# A Minibinder on a Bacterial Adenylyltransferase, Mutation by Mutation

The most distinctive feature of this site is a tyrosine that offers a binder two things at once: a flat, greasy ring and a polar hydroxyl. It belongs to a probable nicotinate-nucleotide adenylyltransferase from Bacillota, an enzyme of NAD synthesis. No laboratory measurement stands behind what follows; structures and binding outcomes alike are computational predictions.

Target sequence: MKIGIFGGSFNPPHKMHLHIAKSLLSRNYVDKVIFVPVSNFYGKKGLVSNQHRYEMLKRLVKDYPDMEVSNYEFQNKLIYTYETLRHFKECYSKDEIYFICGMDNLEEFHEWRHYEEILSTYQVIVITRNKEVEIPTYLKPYQKNIILAETHERNISSTSIRNTLLEGKVDENLTDEVYEYIKNNKLYEKENL

Starting binder, 63 residues: SVEEMTLEEMMEAFKRFKKRIGGHHPQDEITPKQLLKVRSPEELEEDMGPKLFEVLKRLAERE

Predicted starting complex, target first:
Amino acid sequence: MKIGIFGGSFNPPHKMHLHIAKSLLSRNYVDKVIFVPVSNFYGKKGLVSNQHRYEMLKRLVKDYPDMEVSNYEFQNKLIYTYETLRHFKECYSKDEIYFICGMDNLEEFHEWRHYEEILSTYQVIVITRNKEVEIPTYLKPYQKNIILAETHERNISSTSIRNTLLEGKVDENLTDEVYEYIKNNKLYEKENL
Amino acid sequence: SVEEMTLEEMMEAFKRFKKRIGGHHPQDEITPKQLLKVRSPEELEEDMGPKLFEVLKRLAERE
Repeated sequence: MKIGIFGGSFNPPHKMHLHIAKSLLSRNYVDKVIFVPVSNFYGKKGLVSNQHRYEMLKRLVKDYPDMEVSNYEFQNKLIYTYETLRHFKECYSKDEIYFICGMDNLEEFHEWRHYEEILSTYQVIVITRNKEVEIPTYLKPYQKNIILAETHERNISSTSIRNTLLEGKVDENLTDEVYEYIKNNKLYEKENL
Repeated sequence: SVEEMTLEEMMEAFKRFKKRIGGHHPQDEITPKQLLKVRSPEELEEDMGPKLFEVLKRLAERE
């Protein structure tokens, strides 16, 4: 099987995250997508709790049996991306691990701890708005392991959604179940008065 | 050497190190003191090297 690892803050998860996963699955880039939310191990303000982001992701993907959510990074320590990828390779030792990232990640990919291991060991799917984007020159030796996946991306971000929610407004880029979870748990609201 | 680095240079080196965590970790707000709490000194020195680990310790003392 081809297993896509989709890491992020998911603060909150939204329709574009779901669209990317659906697009990769329907186009046979991967057979399964595992969402891997980051840990708020150091108490970053504005990043809602691990459990809340996990629960929102579960709701986002509830109708998609080829999508899963992992709590592997929910540890009281720093987990590097290369460690996360090694974990999934060990869990799925007979499968191919695909790392899913955005085009902006490639600009400074060489800063990542053990980045050469990532690019030599795994296939890297890079989500892009168009196929005309060039892979940075320093990454060309790894080009055989880099897959450009053009998706229809709208300018949707968790930051803009959080701002809309802080204004007390409904954001149409949230699924109904994720929005209900946010509302019921009073997430992304002005602090209590 | 670390003794020749300005505070600004040390802060930039630490900012660059935070990128090593990986692209799906928005770690731009973690402080030197917080980092020392969530990974052992031995692991951090191995990950960063002795020079950058000394920078981390000096920045943490200023917090």

The tyrosine is the target's Y80. Near it lie L78, the aromatic pair F41 and Y42, and charged residues of both signs: K44, K77, E83, E108, E111 and R113. The binder meets them with three helices and the loops between them. Each mutant below is compared with the incumbent, the best design so far.

## 1. Q34I and V38A

Evaluated together, Q34I and V38A give a mutant predicted to bind more strongly than the incumbent, so both are carried forward. Both positions are in the binder's helix 2. The Q34 side chain hydrogen-bonds to the backbone of the target's Y42 and packs against that residue; I34 gives up the hydrogen bond and packs on both F41 and Y42. V38 touches F41 and K77, while A38 keeps only F41. The backbone pairing between position 38 and L78 survives. A nonpolar side chain plausibly suits the aromatic pair, but the two mutations arrive together and cannot be credited separately.

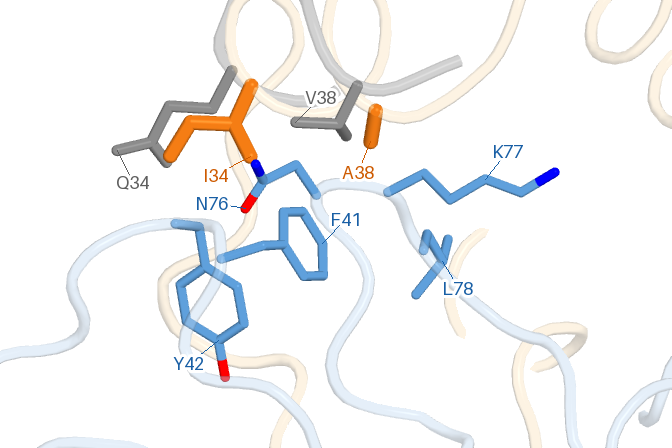
Close-up of Q34I and V38A near the target's F41, Y42 and L78, with the old side chains in gray, the new ones in orange and the target's residues in blue. These views use one predicted model apiece and draw its polar contacts as dashes; the text goes by what most predictions agree on, which may be fewer bonds.

## 2. A38N

Swapped into the incumbent, A38N is predicted to impair binding badly, and the incumbent stays. A38 sits against the target's F41 and pairs with L78 through the backbone. The model of N38 is too uncertain to say which contacts remain. Asparagine is both larger and more polar than alanine, and either property could be unwelcome beside F41.

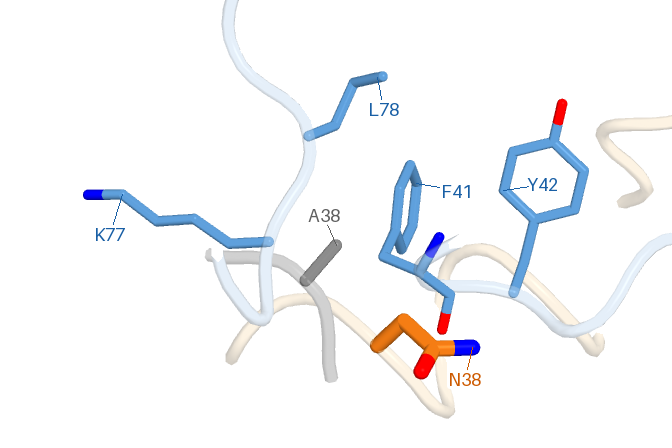
Close-up of A38N near the target's F41, Y42, K77 and L78.

## 3. R20Y

Here's the takeaway for R20Y: predicted binding deteriorates, and the incumbent stays. R20, in helix 1, pairs with the target's R113 backbone to backbone, while its side chain packs on R113 and brings one positive charge close to another. Tyrosine removes that clash of charges, yet the mutant still does worse. Its bulky ring may fit poorly here, though Y20 has no reliable pose to confirm it.

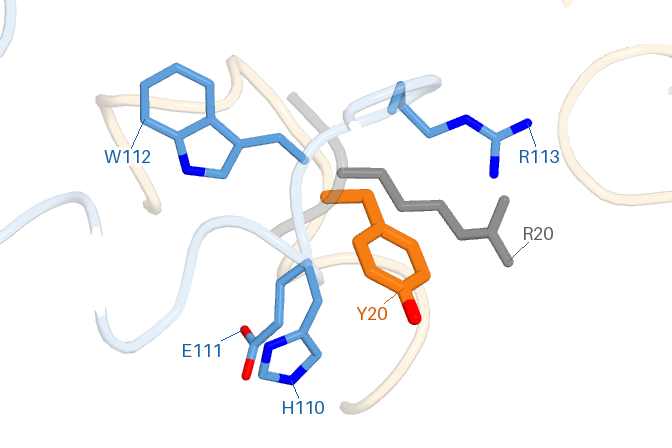
Close-up of R20Y near the target's E111, W112 and R113.

## 4. E46P

With E46P in place, predicted binding falls, and the mutation is dropped. E46 lies in helix 3 and makes only slight contact with the target's R113, so little direct contact is at stake. Proline lacks the backbone N–H of other residues and often disturbs helices, which may be the trouble; the mutant's placement is not dependable enough to check.

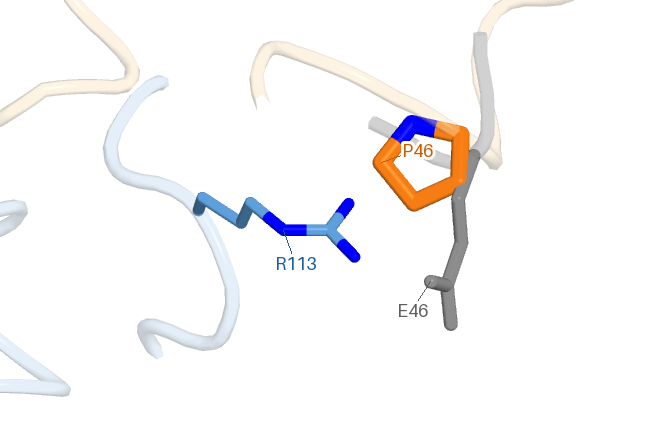
Close-up of E46P near the target's R113.

## 5. E29D and D47Y

Entry five, E29D with D47Y, is a large predicted regression from the incumbent, which stays. In the loop after helix 1, E29 packs on the target's Y42 and K44. In helix 3, D47 hydrogen-bonds to Y80, packs on it and forms a salt bridge with R113. E29D preserves the negative charge, whereas D47Y removes the one facing R113, a plausible source of the loss. The paired test cannot prove that, and the mutant's contacts are not confidently modelled.

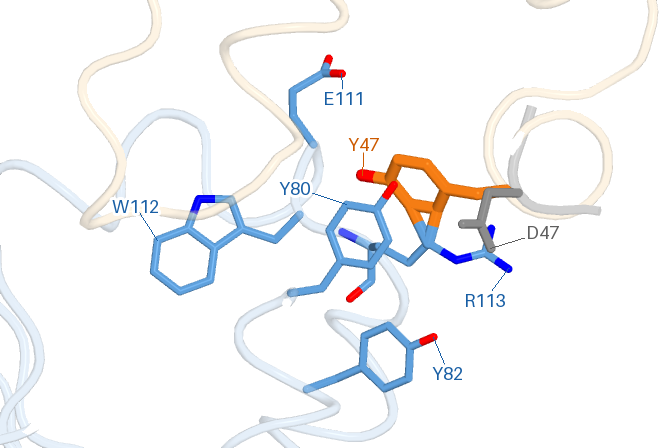
Close-up of D47Y near the target's Y80, W112 and R113.

## 6. R20S

Evaluated next, R20S gives a mutant predicted to bind more strongly than the incumbent, and it is carried forward. S20 keeps the backbone pairing with the target's R113 but loses the arginine's packing and its nearby like charge. Elsewhere, H25 gains packing on L78, P26 gains packing on Y42, and the backbone of E46 hydrogen-bonds to R113. Against that, I21 loses its packing on Y80 and its backbone hydrogen bonds with T81. A small, uncharged side chain probably suits this spot, avoiding both the arginine's charge and the tyrosine's bulk.

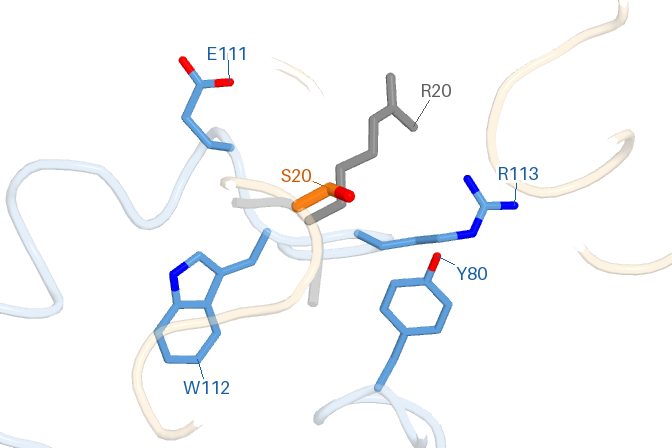
Close-up of R20S near the target's Y80, E111, W112 and R113.

## 7. A38V

Swapped into the incumbent, A38V is predicted to impair binding severely, and the incumbent stays. This mutation restores the starting residue at position 38, now alongside I34 and S20. A38 packs on the target's F41, K77 and L78 and keeps its backbone pairing with L78; where V38 would settle is unclear. Valine is nonpolar, so polarity cannot be the complaint this time. Extra size is what valine and asparagine share, which suggests that space is tight here.

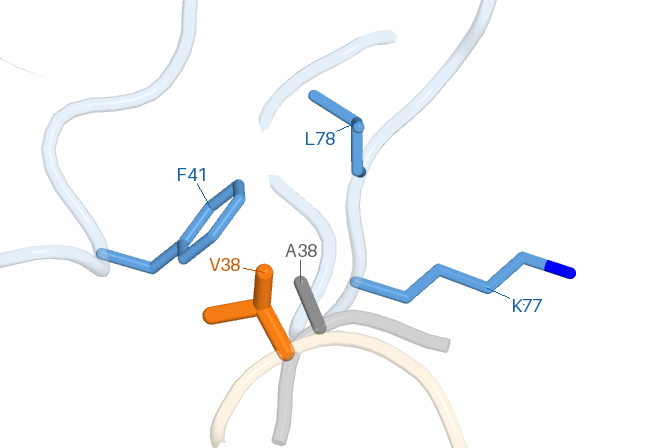
Close-up of A38V near the target's F41, K77 and L78.

## 8. E29D

Here's the takeaway for E29D on its own: predicted binding holds steady, and the incumbent stays. D29 packs on the target's Y42 and K44 just as E29 does, and adds a salt bridge with K44. The contacts do not explain why that addition brings no predicted gain. Since E29D alone is neutral here, D47Y looks the likelier culprit in the fifth mutant, although the incumbent has changed since then.

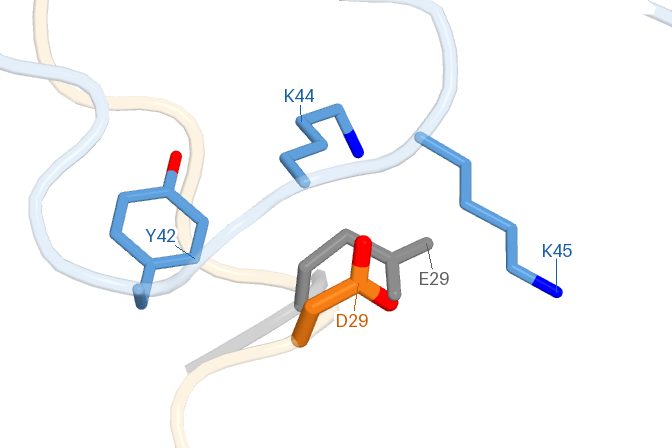
Close-up of E29D near the target's Y42, K44 and K45.

## 9. K19E and E46R

With K19E and E46R in place, predicted binding falls sharply, and neither is kept. K19, in helix 1, packs on the target's E108 and E111 and forms a salt bridge with E108. E46 hydrogen-bonds to R113 through its backbone. The mutations would set a negative charge beside two glutamates and a positive one near an arginine, so repulsion is a reasonable inference. The mutant's pose is uncertain, and the two effects cannot be separated.

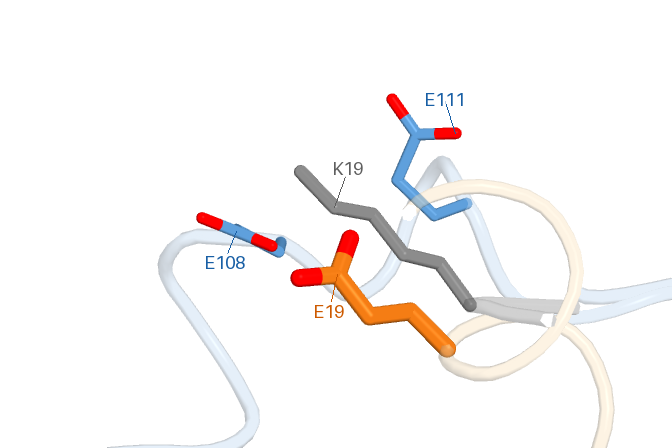
Close-up of K19E near the target's E108 and E111.

## 10. L35F

Entry ten, L35F, shows no predicted change from the incumbent, which stays. L35, in helix 2, only grazes the target's L78, whereas F35 packs against it. Meanwhile E29 loses packing on Y42, I34 on F41 and A38 on L78. The larger ring's gain may simply be offset by those losses.

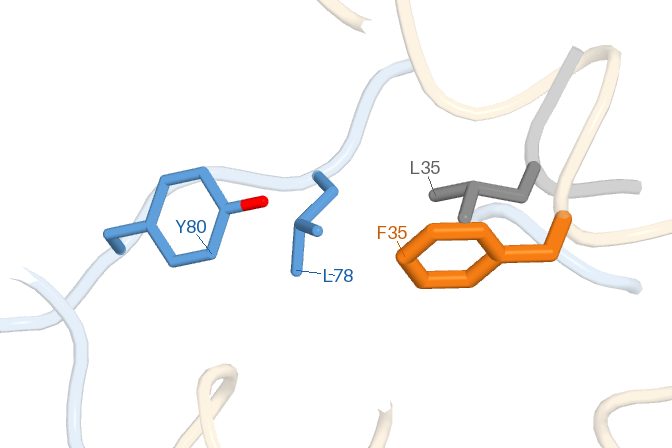
Close-up of L35F near the target's L78 and Y80.

## 11. I21F

Evaluated in helix 1, I21F gives a mutant predicted to bind more strongly than the incumbent, and it is carried forward. I21 packs only on the target's L78. F21 packs on both L78 and Y80, and its backbone hydrogen-bonds to T81, including a backbone-to-backbone pairing. I30 also gains L78, while P26 loses K44, R39 loses its packing on L78, and E46 loses its backbone hydrogen bond to R113. A larger aromatic side chain likely suits this greasy patch better.

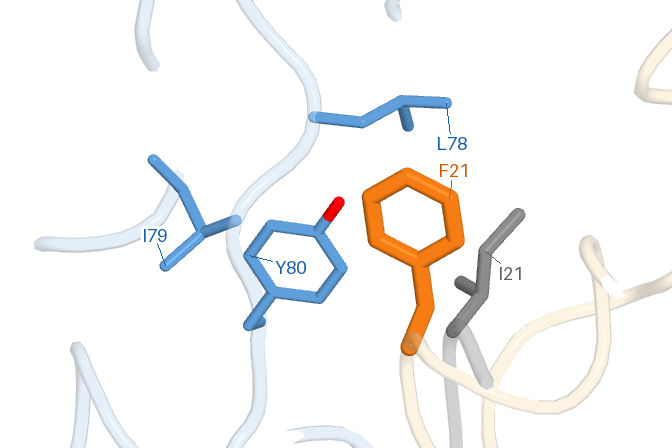
Close-up of I21F near the target's L78, I79 and Y80.

## 12. R39A

Swapped into the incumbent, R39A is predicted to impair binding greatly, and the incumbent stays. R39, in the loop after helix 2, forms a salt bridge with the target's E83, packs on Y80 and hydrogen-bonds through its side chain to the backbone of L78, despite sitting near the like-charged K77. A39 merely brushes F41. The backbone pairing of A38 with L78, the E43–K77 salt bridge and the D47–Y80 hydrogen bond also disappear. Alanine is too short and too nonpolar to replace arginine's contacts, which probably accounts for much of the loss.

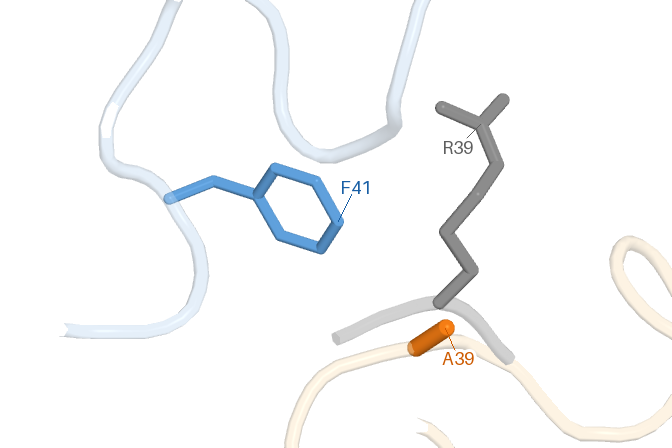
Close-up of R39A near the target's F41, with the old binder laid onto the new pose.

## 13. R16P and E46D

Here's the takeaway for R16P with E46D: predicted binding deteriorates markedly, and the incumbent stays. In helix 1, R16 packs on the target's E111 and forms a salt bridge with it; P16 has only a backbone pairing with R113. E46 touches R113 lightly, and D46 makes no lasting contact. The whole pose shifts: F17 gains contacts with Y80 and R113, but S20 loses its pairing with R113 and F21 its packing on L78. Losing the positive charge opposite E111 may contribute, though the paired test assigns no blame.

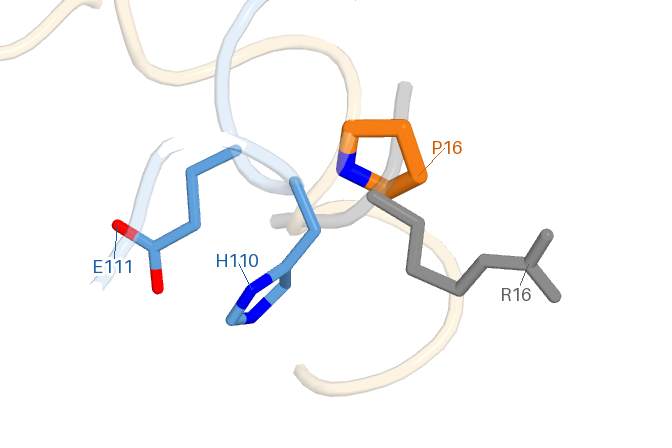
Close-up of R16P near the target's H110 and E111, with the old binder laid onto the new pose.

## 14. F21Q and E29R

With F21Q and E29R in place, predicted binding falls steeply, and both are dropped. F21 packs on the target's L78 and Y80 while its backbone bonds to T81; E29 packs on Y42 and K44. Glutamine would bring a polar group to a greasy patch, and arginine a positive charge near K44. Either could hurt, but the model does not place the mutant with confidence or separate the two.

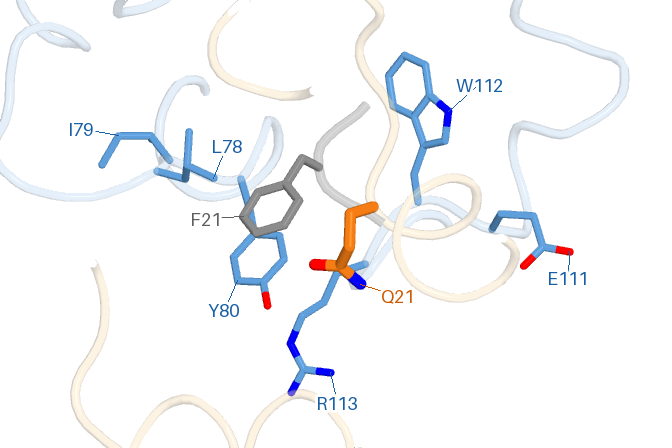
Close-up of F21Q near the target's L78, Y80 and R113, with the mutant laid onto the earlier design's pose.

## 15. K18L

Entry fifteen, K18L, is a predicted improvement on the incumbent and is carried forward. Neither K18 nor L18, in helix 1, makes a lasting contact with the target. Elsewhere, D28 gains a salt bridge with K44, and the E29 side chain hydrogen-bonds to the backbone of K45. How a change at position 18 would bring these about is not evident from the contacts, so the gain remains unexplained.

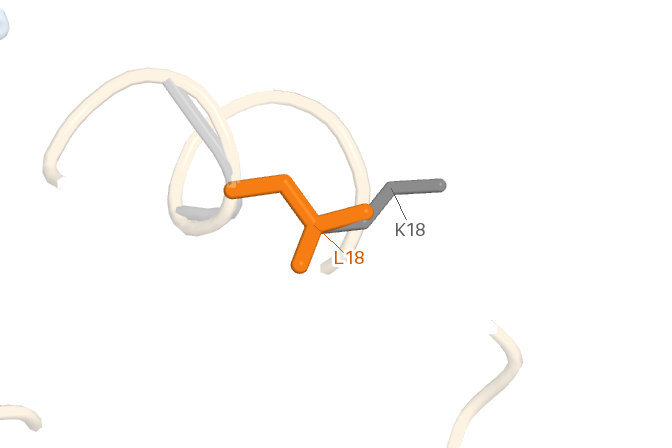
Close-up of K18L, with no target residue close enough to be drawn.

## 16. D47Q

Evaluated in helix 3, D47Q gives a mutant predicted to bind far more weakly than the incumbent, which stays. D47 hydrogen-bonds to the target's Y80, packs on Y80 and R113, and meets R113 with both a salt bridge and a backbone hydrogen bond. Glutamine is polar but uncharged, so it cannot form that salt bridge. The same is true of tyrosine, tried earlier, which makes the lost charge a sensible inference even without a trustworthy pose for Q47.

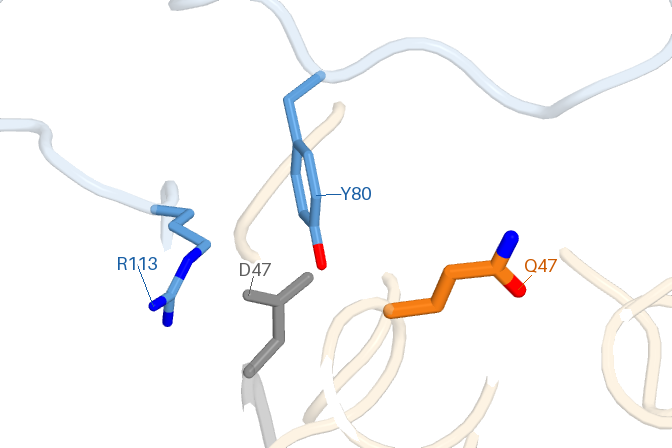
Close-up of D47Q near the target's Y80 and R113, with the mutant laid onto the earlier design's pose.

## 17. F21I and P26D

Swapped into the incumbent, F21I with P26D is predicted to impair binding, and the incumbent stays. I21 retains L78 but loses the target's Y80 and the backbone bonds to T81. In the loop, D26 adds a salt bridge with K44 and a backbone hydrogen bond to Y42, while D28 loses its own salt bridge with K44. The smaller side chain at 21 probably costs something, in keeping with the earlier I21F result, but P26D's share is unknown.

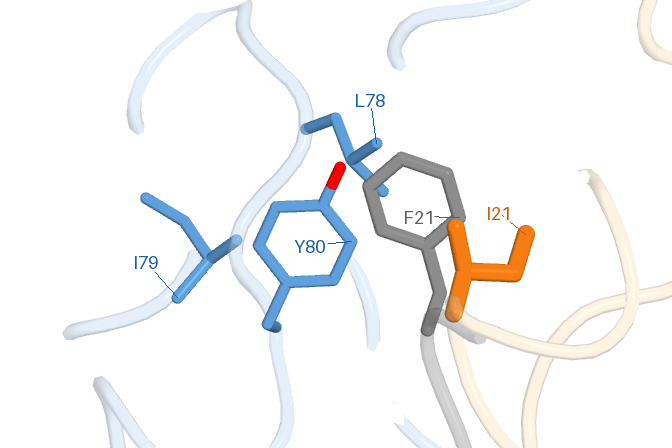
Close-up of F21I near the target's L78, I79 and Y80.

## The design left standing

The overall best is the incumbent after K18L. It carries Q34I, V38A, R20S, I21F and K18L, and is predicted to bind far more strongly than the starting design.

Final binder: SVEEMTLEEMMEAFKRFLKSFGGHHPQDEITPKILLKARSPEELEEDMGPKLFEVLKRLAERE

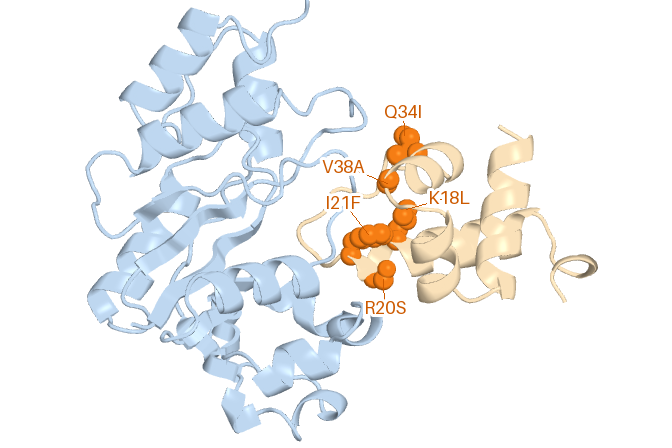
The whole final complex, with the target in pale blue, the binder in pale orange and the side chains that differ from the start as orange spheres.

## What this target wants from a binder

Around Y80 and L78, the predictions favor a large aromatic side chain at position 21; isoleucine does less, and glutamine appears in a mutant that fares much worse. At the edge of the same patch they favor aspartate at 47, whose charge answers R113, and arginine at 39, which reaches E83, Y80 and the backbone of L78.

Beside F41, position 38 should stay small: valine and asparagine both cost dearly in prediction. Isoleucine at 34 packs well on Y42, but its benefit was never tested apart from V38A. Position 20, next to R113, favors a small, neutral serine over arginine or tyrosine.

Charge should be matched along the rim. Positive residues at 16 and 19 suit E111 and E108, and acidic residues at 28 and 29 suit K44, with aspartate and glutamate interchangeable at 29. The evidence against altering 16 or 19 comes only from paired mutations, so it is suggestive. Proline at 46 is best avoided. Leucine at 18 is favored too, for reasons the contacts do not reveal.